Side-chain swaps in an antibody Fv against a viral winged helix-turn-helix repressor

A phenylalanine near the C-terminus of the target sequence, from a viral winged helix-turn-helix transcription repressor, sits among aromatic rings of the starting antibody's heavy chain and prolines of its light chain. All structures and binding outcomes here are computed rather than measured.

Target: MSNNELQLTDLEQQVLEAFCELYCDFVINKGDPVPRRHIKGRCNLSNYKILKALKSLREKGLVKLVREYYEGDLEEEAFMMIGYRPTDKLEATELYKTIEKEVEKEIKEHFKLQ

Starting Fv: VH: EVQLQESGPSLVKPSQTLSLTCSVTGDSVSIREWSWIRKFPGNKLEYMGYIRSKGEAFYHPSLKSRISITRDTSKNQHYLQLSSVTTEDTATYYCANGGLDYWGEGTLVTVSA VL: DIVLTQSPATLSVTPGDSVSLSCRASQSVKNDLHWYQQKSHESPRLLIKYASALESGIPSRFSGSGSGTDFTLSINSVETEDFGMYFCQQSSRPPPTFGGGTKLEIK

Folding the sequences together gives this model.
């Protein structure tokens, strides 16, 4: 992974890799923002360190915090999801592309596309 | 609130095609991934496959060419077809979202002569 | 496919007991291990996602631990509504697979 291009600290690198793995890992879940609590489950880091890293990654334009409303067929059933999504900048990186490609390869090897 | 409801016949004869519908409310079939899972007598769960938001379907290798998962975005539904069934396909069939966070109620399908 | 082996198959306890249910993966699933409860005539209910993240609305007496290949679901002071089947499920590698379940029953 080329963290020199992104100028990341070790802490930021760990959190970003966990985020990318969660966001790309197992494409069945693709399309939902990744909440911080899932990132915590993947990193051996304190909540404080994860939040600090996420704040810095947002400032560097790599992730964005989103609040997404989902409306159902019933008007009163709207709900909000809070979490992180990659930016276009992150999606263009070799880090993100490598993780995404590995996940897609595993899906095609282990499922039958028909 | 996302709700999923399976529907279809509860009895299917051997060699026929099992066809089930999952009706989704509270979310859009066209923007999410949707899964089918079945639970055999004896509590064994088997992930059957899923359909992506763009319409590609992916199937468990053990079901090979017997399975088809499709969708109709205008009806907000997705479908399971399982061909050439035997009594070993008797199970409770569930639809779920891609992350398996939300499951339908399940529908028991018995394959019997 | 990744095989998940749950043990014991049946666990008989008295309400108030504390219990641990084991799930062992045939290869590392990192923390992509999730726990479900299924009571008779109900659909599975997600309890814990990513080994240890308790889902909203799930009582705090439930907890999960582990990573890699060895995982544990713990119930501190079992209540009568807790009896039923418990399944682990991995999402680390497709296809997703489930353990064979542990039946928690009243002694």
């Amino acid at each position: 992974m080329s963290n020199n291009e992104l100028q990341l600290t070790d802490l930021e690198q760990q959190v970003l890799e966990a985020f990318c793995e969660l966001y790309c890992d197992f494409v069945i879940n693709k399309g939902d923002p990744v909440p911080r609590r899932h990132i915590k489950g993947r990193c051996n880091l304190s909540n404080y360190k994860i939040l600090k890293a996420l704040k810095s990654l947002r400032e560097k334009g790599l992730v964005k915090l989103v609040r997404e409303y989902y409306e159902g067929d019933l008007e009163e059933e709207a709900f909000m999801m809070i979490g992180y999504r990659p930016t276009d900048k992150l999606e263009a990186t070799e880090l993100y592309k490598t993780i995404e490609k590995e996940v897609e390869k595993e899906i095609k090897e282990h499922f039958k596309l028909q | 609130e996302v709700q999923l409801q399976e529907s279809g016949p509860s009895l299917v004869k051997p060699s026929q095609t099992l066809s089930l519908t999952c009706s989704v409310t509270g979310d859009s079939v066209s923007i999410r991934e949707w899964s089918w899972i079945r639970k055999f007598p004896g509590n064994k769960l088997e992930y059957m496959g899923y359909i992506r938001s763009k319409g590609e379907a992916f199937y468990h290798p053990s079901l090979k060419s017997r399975i088809s998962i499709t969708r109709d975005t205008s009806k907000n539904q997705h479908y399971l077809q399982l061909s050439s069934v035997t009594t070993e396909d008797t199970a409770t069939y569930y639809c779920a979202n891609g992350g398996l966070d939300y499951w339908g109620e399940g529908t028991l399908v018995t394959v019997s002569a | 496919d990744i095989v998940l082996t749950q043990s014991p198959a049946t666990l008989s306890v008295t309400p108030g007991d504390s219990v641990s249910l084991s799930c062992r993966a045939s290869q590392s699933v990192k923390n992509d291990l999730h726990w479900y409860q299924q009571k008779s005539h109900e659909s599975p209910r997600l309890l814990i996602k990513y080994a240890s993240a308790l889902e909203s609305g799930i009582p705090s007496r439930f907890s999960g631990s582990g990573s890699g290949t060895d995982f544990t679901l713990s119930i501190n002071s079992v209540e009568t509504e807790d009896f039923g089947m418990y399944f682990c499920q991995q999402s680390s590698r497709p296809p997703p697979t489930f353990g064979g379940g542990t039946k928690l029953e009243i002694k």

Numbering is sequential along each chain and follows no antibody scheme. Binder residues are marked heavy or light.

Mutant 1. According to the prediction, heavy E33S with heavy G99Y makes the binder better at holding the target. Both original residues only graze the surface. In a shifted pose, heavy S33 in CDR-H1 hydrogen-bonds to the backbone of target V27 and rests against N29, while heavy Y99 in CDR-H3 covers target I28, P35 and H38. A small polar group and a broad ring plausibly suit these sites, though this mutant cannot separate their contributions. It becomes the running best.

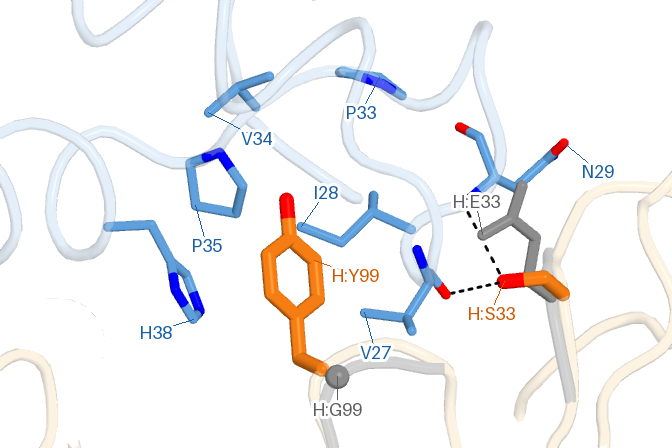
Heavy G99Y and E33S near target V27, I28, N29, P35 and H38, with the old binder laid onto the new pose, old side chains gray, new ones orange and target residues blue. Only one of the repeated predictions is pictured each time, with dashes for its possible hydrogen bonds; the description keeps to bonds found in a majority of the models.

Mutant 2. The predicted outcome for heavy I31R, compared with the running best, is a wash. This CDR-H1 position trades packing against target Y70 for a hydrogen bond to the backbone of target Y69. Heavy R32 gains a salt bridge to target E68, but heavy A57 and Y59 lose their backbone bonds to the target's tail. The changes may roughly cancel, and the swap is dropped.

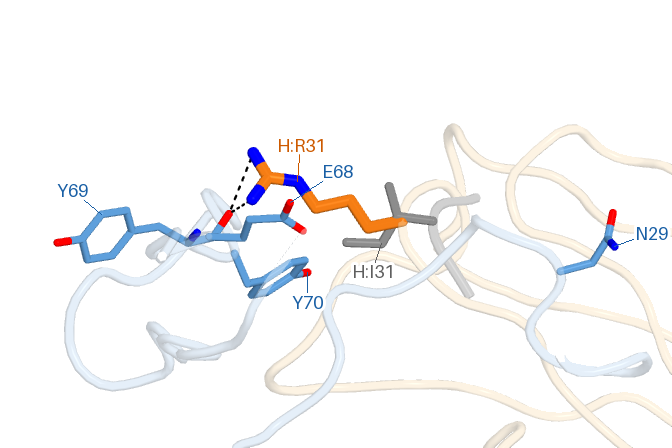
Heavy I31R beside target E68, Y69 and Y70.

Mutant 3. With heavy R52K, heavy Y59R and light S92G, the binder is expected to grip the target better. In CDR-H2, heavy R59 keeps the backbone pairing with target K112 and adds a bond to the backbone of target L113, despite the nearby lysine's like charge. Framework residue heavy I69 also bonds to target Q114. Heavy K52 gives up a salt bridge to target E104, and light position 92 has no stable contact before or after. A firmer hold on the tail may explain the gain, but no swap is isolated. All three carry forward.

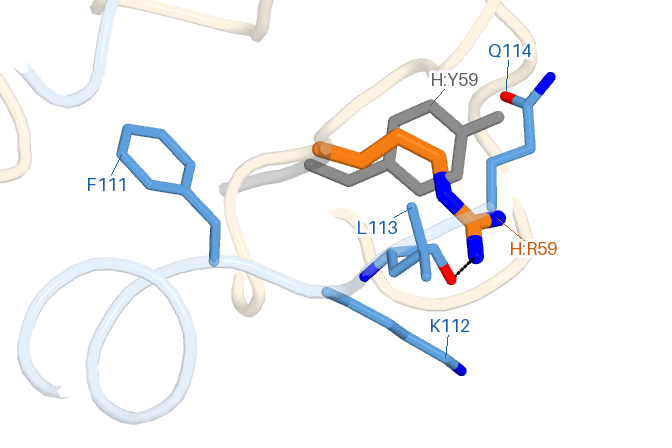
Heavy Y59R alongside target F111, K112, L113 and Q114.

Mutant 4. For heavy F58L, R59Y and Y99G, predicted binding moves sharply downward. No reliable pose emerges, so the new contacts are unknown. The swaps remove the heavy F58 ring from target I107, F111 and L113, the arginine from the tail, and the tyrosine from target I28, P35 and H38. Disturbing two patches together may be too costly, and none is kept.

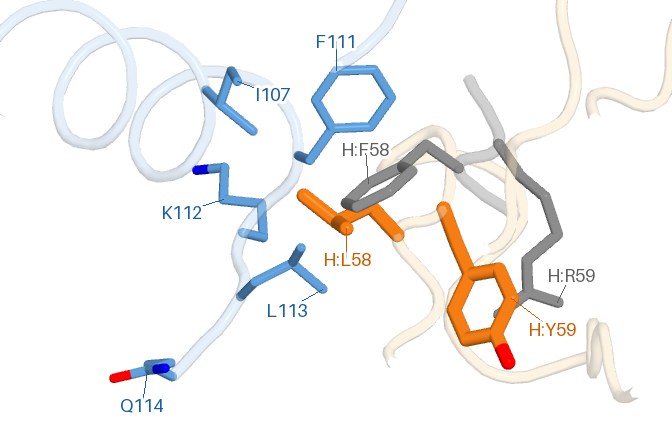
Heavy F58L and R59Y with target I107 and F111 through Q114.

Mutant 5. After heavy S33G and light N31L, the binder shows a large loss in predicted affinity. Its placement is uncertain. Previously, heavy S33 bonds to target N29 and D32, and light N31 in CDR-L1 bonds to the backbone of target G41 and R42. Neither glycine nor leucine offers side-chain hydrogen bonds, a possible cause of the loss. The running best stands.

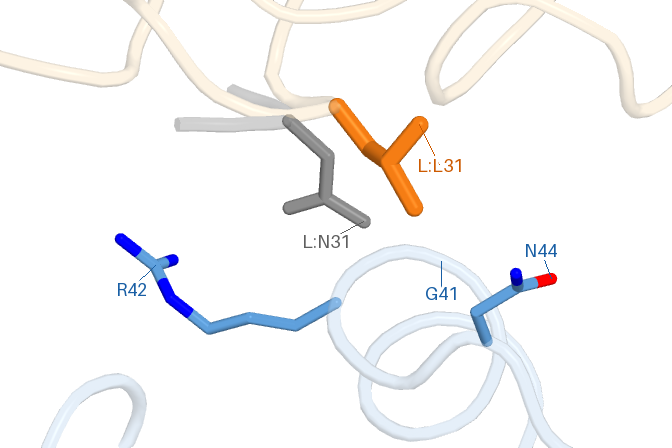
Light N31L near target G41, R42 and N44.

Mutant 6. The modelled interface with heavy G98S and Y99T is far worse than that of the running best. The mutant cannot be placed with confidence. Threonine is probably too short to span target I28, P35 and H38 as tyrosine does, and serine may crowd the spot where heavy G98 skims target V27 and I28. Both swaps are discarded.

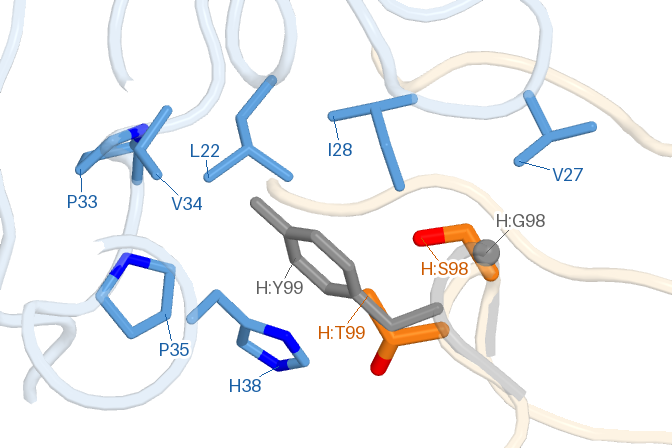
Heavy G98S and Y99T, laid onto the earlier pose, near target V27, I28, P35 and H38.

Mutant 7. According to the prediction, light S52R improves the binder's hold. Serine at this CDR-L2 position scarcely reaches target N44, whereas arginine lies against it. The added reach appears to outweigh a lost bond between light N31 and the backbone of target G41. The swap joins the running best.

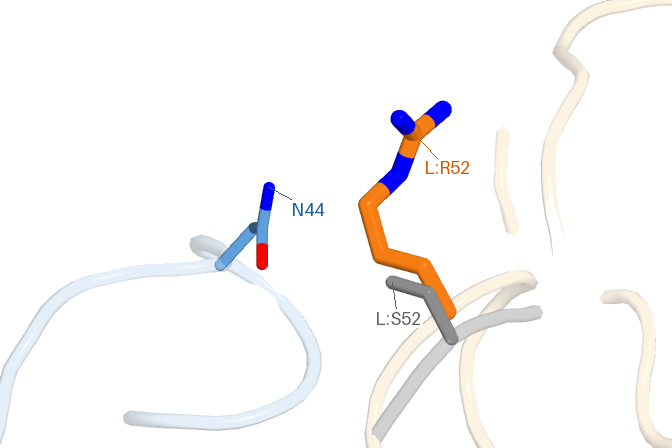
Light S52R beside target N44.

Mutant 8. The computed outcome for heavy R32F with light R52H is a loss. Heavy F32 still touches target D32 but cannot form arginine's salt bridge, and its other packing moves from target F79 to P33. Light H52 stays against target N44 and adds a hydrogen bond. The missing charge pair is a plausible cause, although neighbouring CDR-H1 contacts also rearrange. Neither swap is retained.

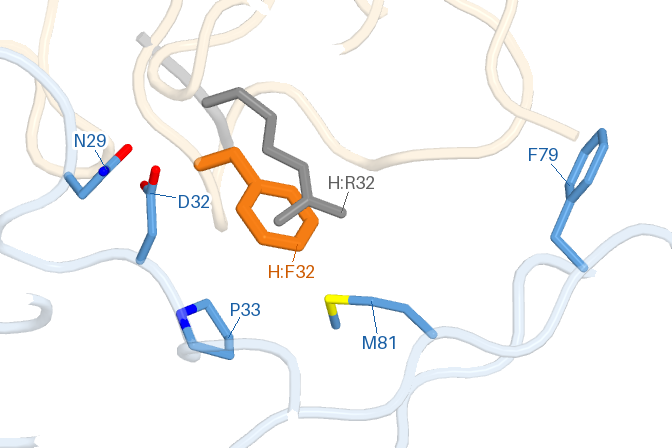
Heavy R32F among target D32, P33 and F79.

Mutant 9. Heavy Y99G alone sends predicted binding steeply downward. Packing across target I28, P35 and H38 dwindles to glancing contact with I28 and N29. The pose shifts, and heavy S33 loses its bond to target V27. New contacts, including a salt bridge from light E55 to target R37, do not compensate. This isolates the tyrosine's importance and suggests that it sets the binder's orientation. It stays.

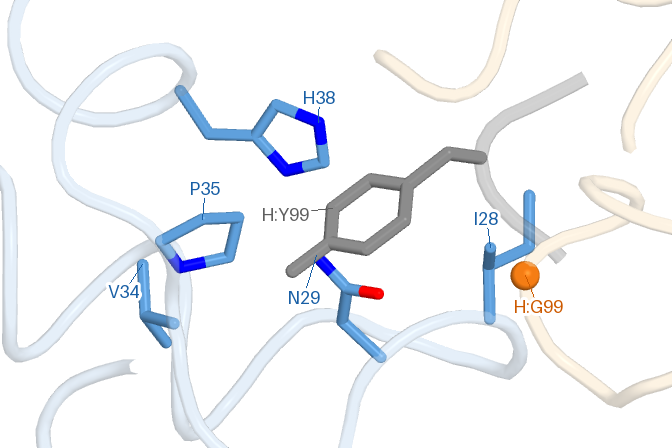
Heavy Y99G facing target I28, N29, P35 and H38.

Mutant 10. With heavy S33K, heavy G98E and light D32E, the binder is predicted to grip far worse. There is no dependable pose to inspect. Long, charged side chains may not fit where heavy S33 and G98 approach target V27, and lengthening light D32 could disturb its salt bridge to target R42. All three swaps are set aside.

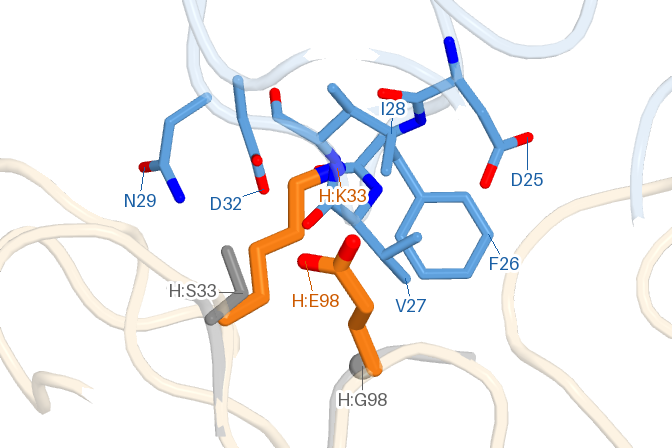
Heavy S33K and G98E, laid onto the earlier pose, near target D25 through N29.

Mutant 11. After heavy R32G and light R52I, expected affinity falls far below that of the running best. Glycine makes a backbone hydrogen bond to target D32 but forfeits the salt bridge and the packing against target F79. Heavy I31, S33 and S53 each lose a bond to target N29. Light I52 still meets target N44, so suspicion falls on the heavy swap, without proof. Neither is kept.

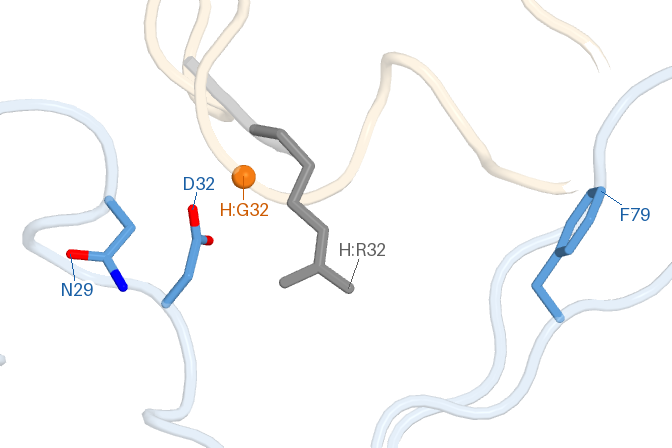
Heavy R32G with target N29, D32 and F79.

Mutant 12. The computed interface with heavy I31G, F58L and Y99G is much poorer than that of the running best. Heavy G31 abandons target N29, Y70, F79 and M81, heavy G99 again loses the ring's packing, and the pose shifts. Heavy L58 preserves contact with target I107, F111 and L113. Given mutant 9, losing the tyrosine could suffice, leaving the cost of the other swaps unknown. The running best is unchanged.

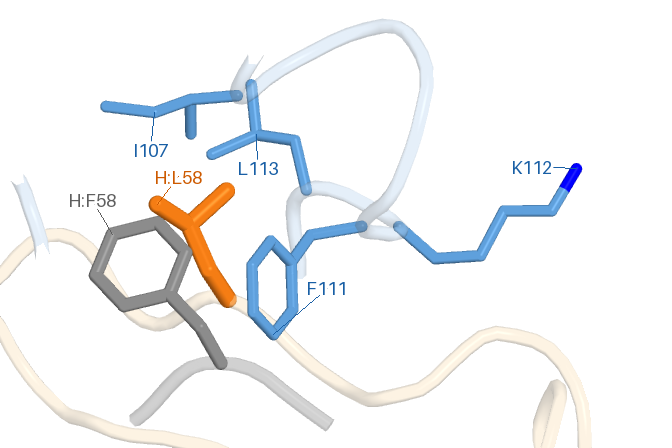
Heavy F58L against target I107, F111 and L113.

Mutant 13. According to the prediction, heavy S33N with light N31T makes the binder much worse at holding the target. Heavy N33 contacts target N29 but lacks serine's bond to the target V27 backbone. Light T31 touches target R42 without bonding to its backbone. Polarity alone seems insufficient, perhaps because these bonds need a particular side-chain length. Both swaps are dropped.

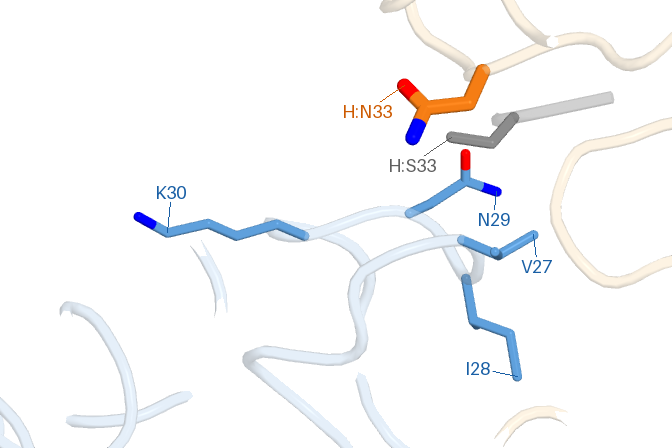
Heavy S33N beside target V27, I28, N29 and K30.

Mutant 14. For heavy A57N, the direction of modelled binding is strongly downward. Alanine in CDR-H2 nestles against target Q114 and pairs with it backbone to backbone, whereas asparagine makes no lasting contact. Other heavy-chain contacts with target N29 and M81 also disappear. The larger, polar side chain may prevent the close approach that pairing needs. Alanine remains.

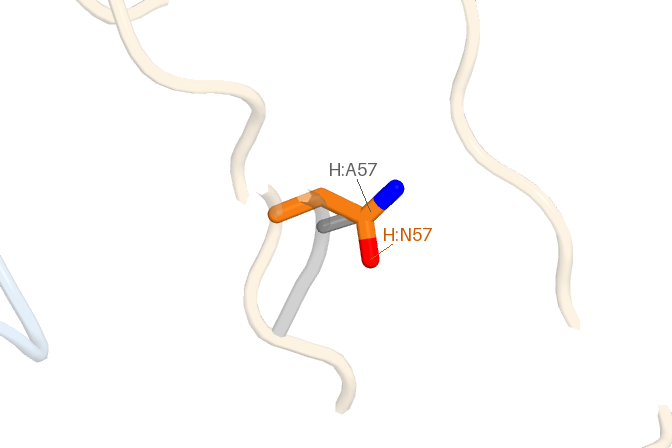
Heavy A57N, with the old binder laid onto the new pose and no target residue near enough to draw.

Mutant 15. After heavy K52E, R59T and Y99F, the binder shows a loss in predicted affinity. Heavy F99 keeps the tyrosine's packing partners, and heavy E52, like lysine, only brushes the target. Heavy T59 retains backbone pairing with target K112 but loses arginine's further contacts along the tail. Bonds from heavy I31, S33 and S53 to target N29 also vanish. These losses may explain the decline, but no single swap can be blamed. None carries forward.

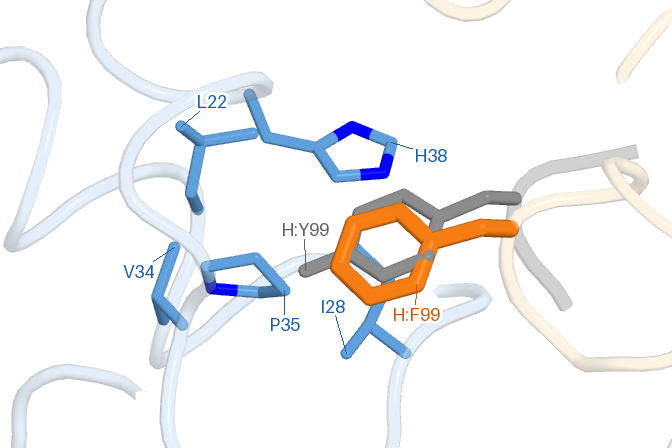
Heavy Y99F near target I28, P35 and H38.

The best design overall is mutant 7, which carries heavy E33S, R52K, Y59R and G99Y with light S52R and S92G. It is predicted to bind far better than the start, with moderate confidence in its interface.

Final Fv: VH: EVQLQESGPSLVKPSQTLSLTCSVTGDSVSIRSWSWIRKFPGNKLEYMGYIKSKGEAFRHPSLKSRISITRDTSKNQHYLQLSSVTTEDTATYYCANGYLDYWGEGTLVTVSA VL: DIVLTQSPATLSVTPGDSVSLSCRASQSVKNDLHWYQQKSHESPRLLIKYARALESGIPSRFSGSGSGTDFTLSINSVETEDFGMYFCQQSGRPPPTFGGGTKLEIK

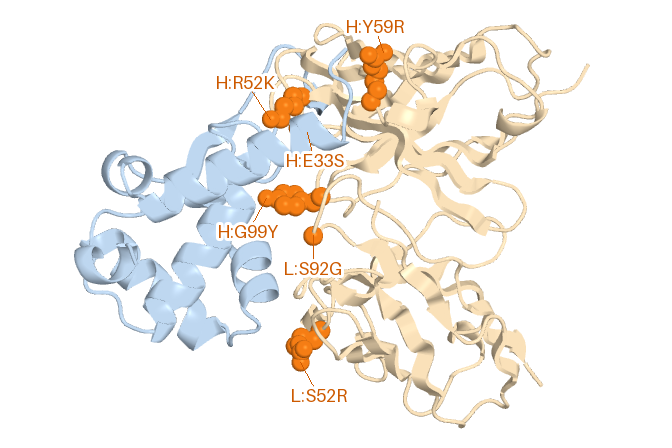
The final complex, with the target pale blue, the binder pale orange and side chains that differ from the start as orange spheres.

The predictions most clearly favor tyrosine at heavy 99, over target I28, P35 and H38, and a small alanine at heavy 57, beside target Q114. Arginine is preferred to serine at light 52, where it reaches target N44. Combined swaps suggest, less firmly, serine at heavy 33 for target V27 and N29, arginine at heavy 32 for target D32, arginine at heavy 59 along the tail, and asparagine at light 31 for the target R42 backbone. The favored design also keeps target F111 among heavy Y47, Y50 and F58 and light P94 and P95. The predictions argue against glycine at heavy 99 and asparagine at heavy 57 and, more tentatively, against enlarging heavy 33 or 98 or removing the positive charge at heavy 32.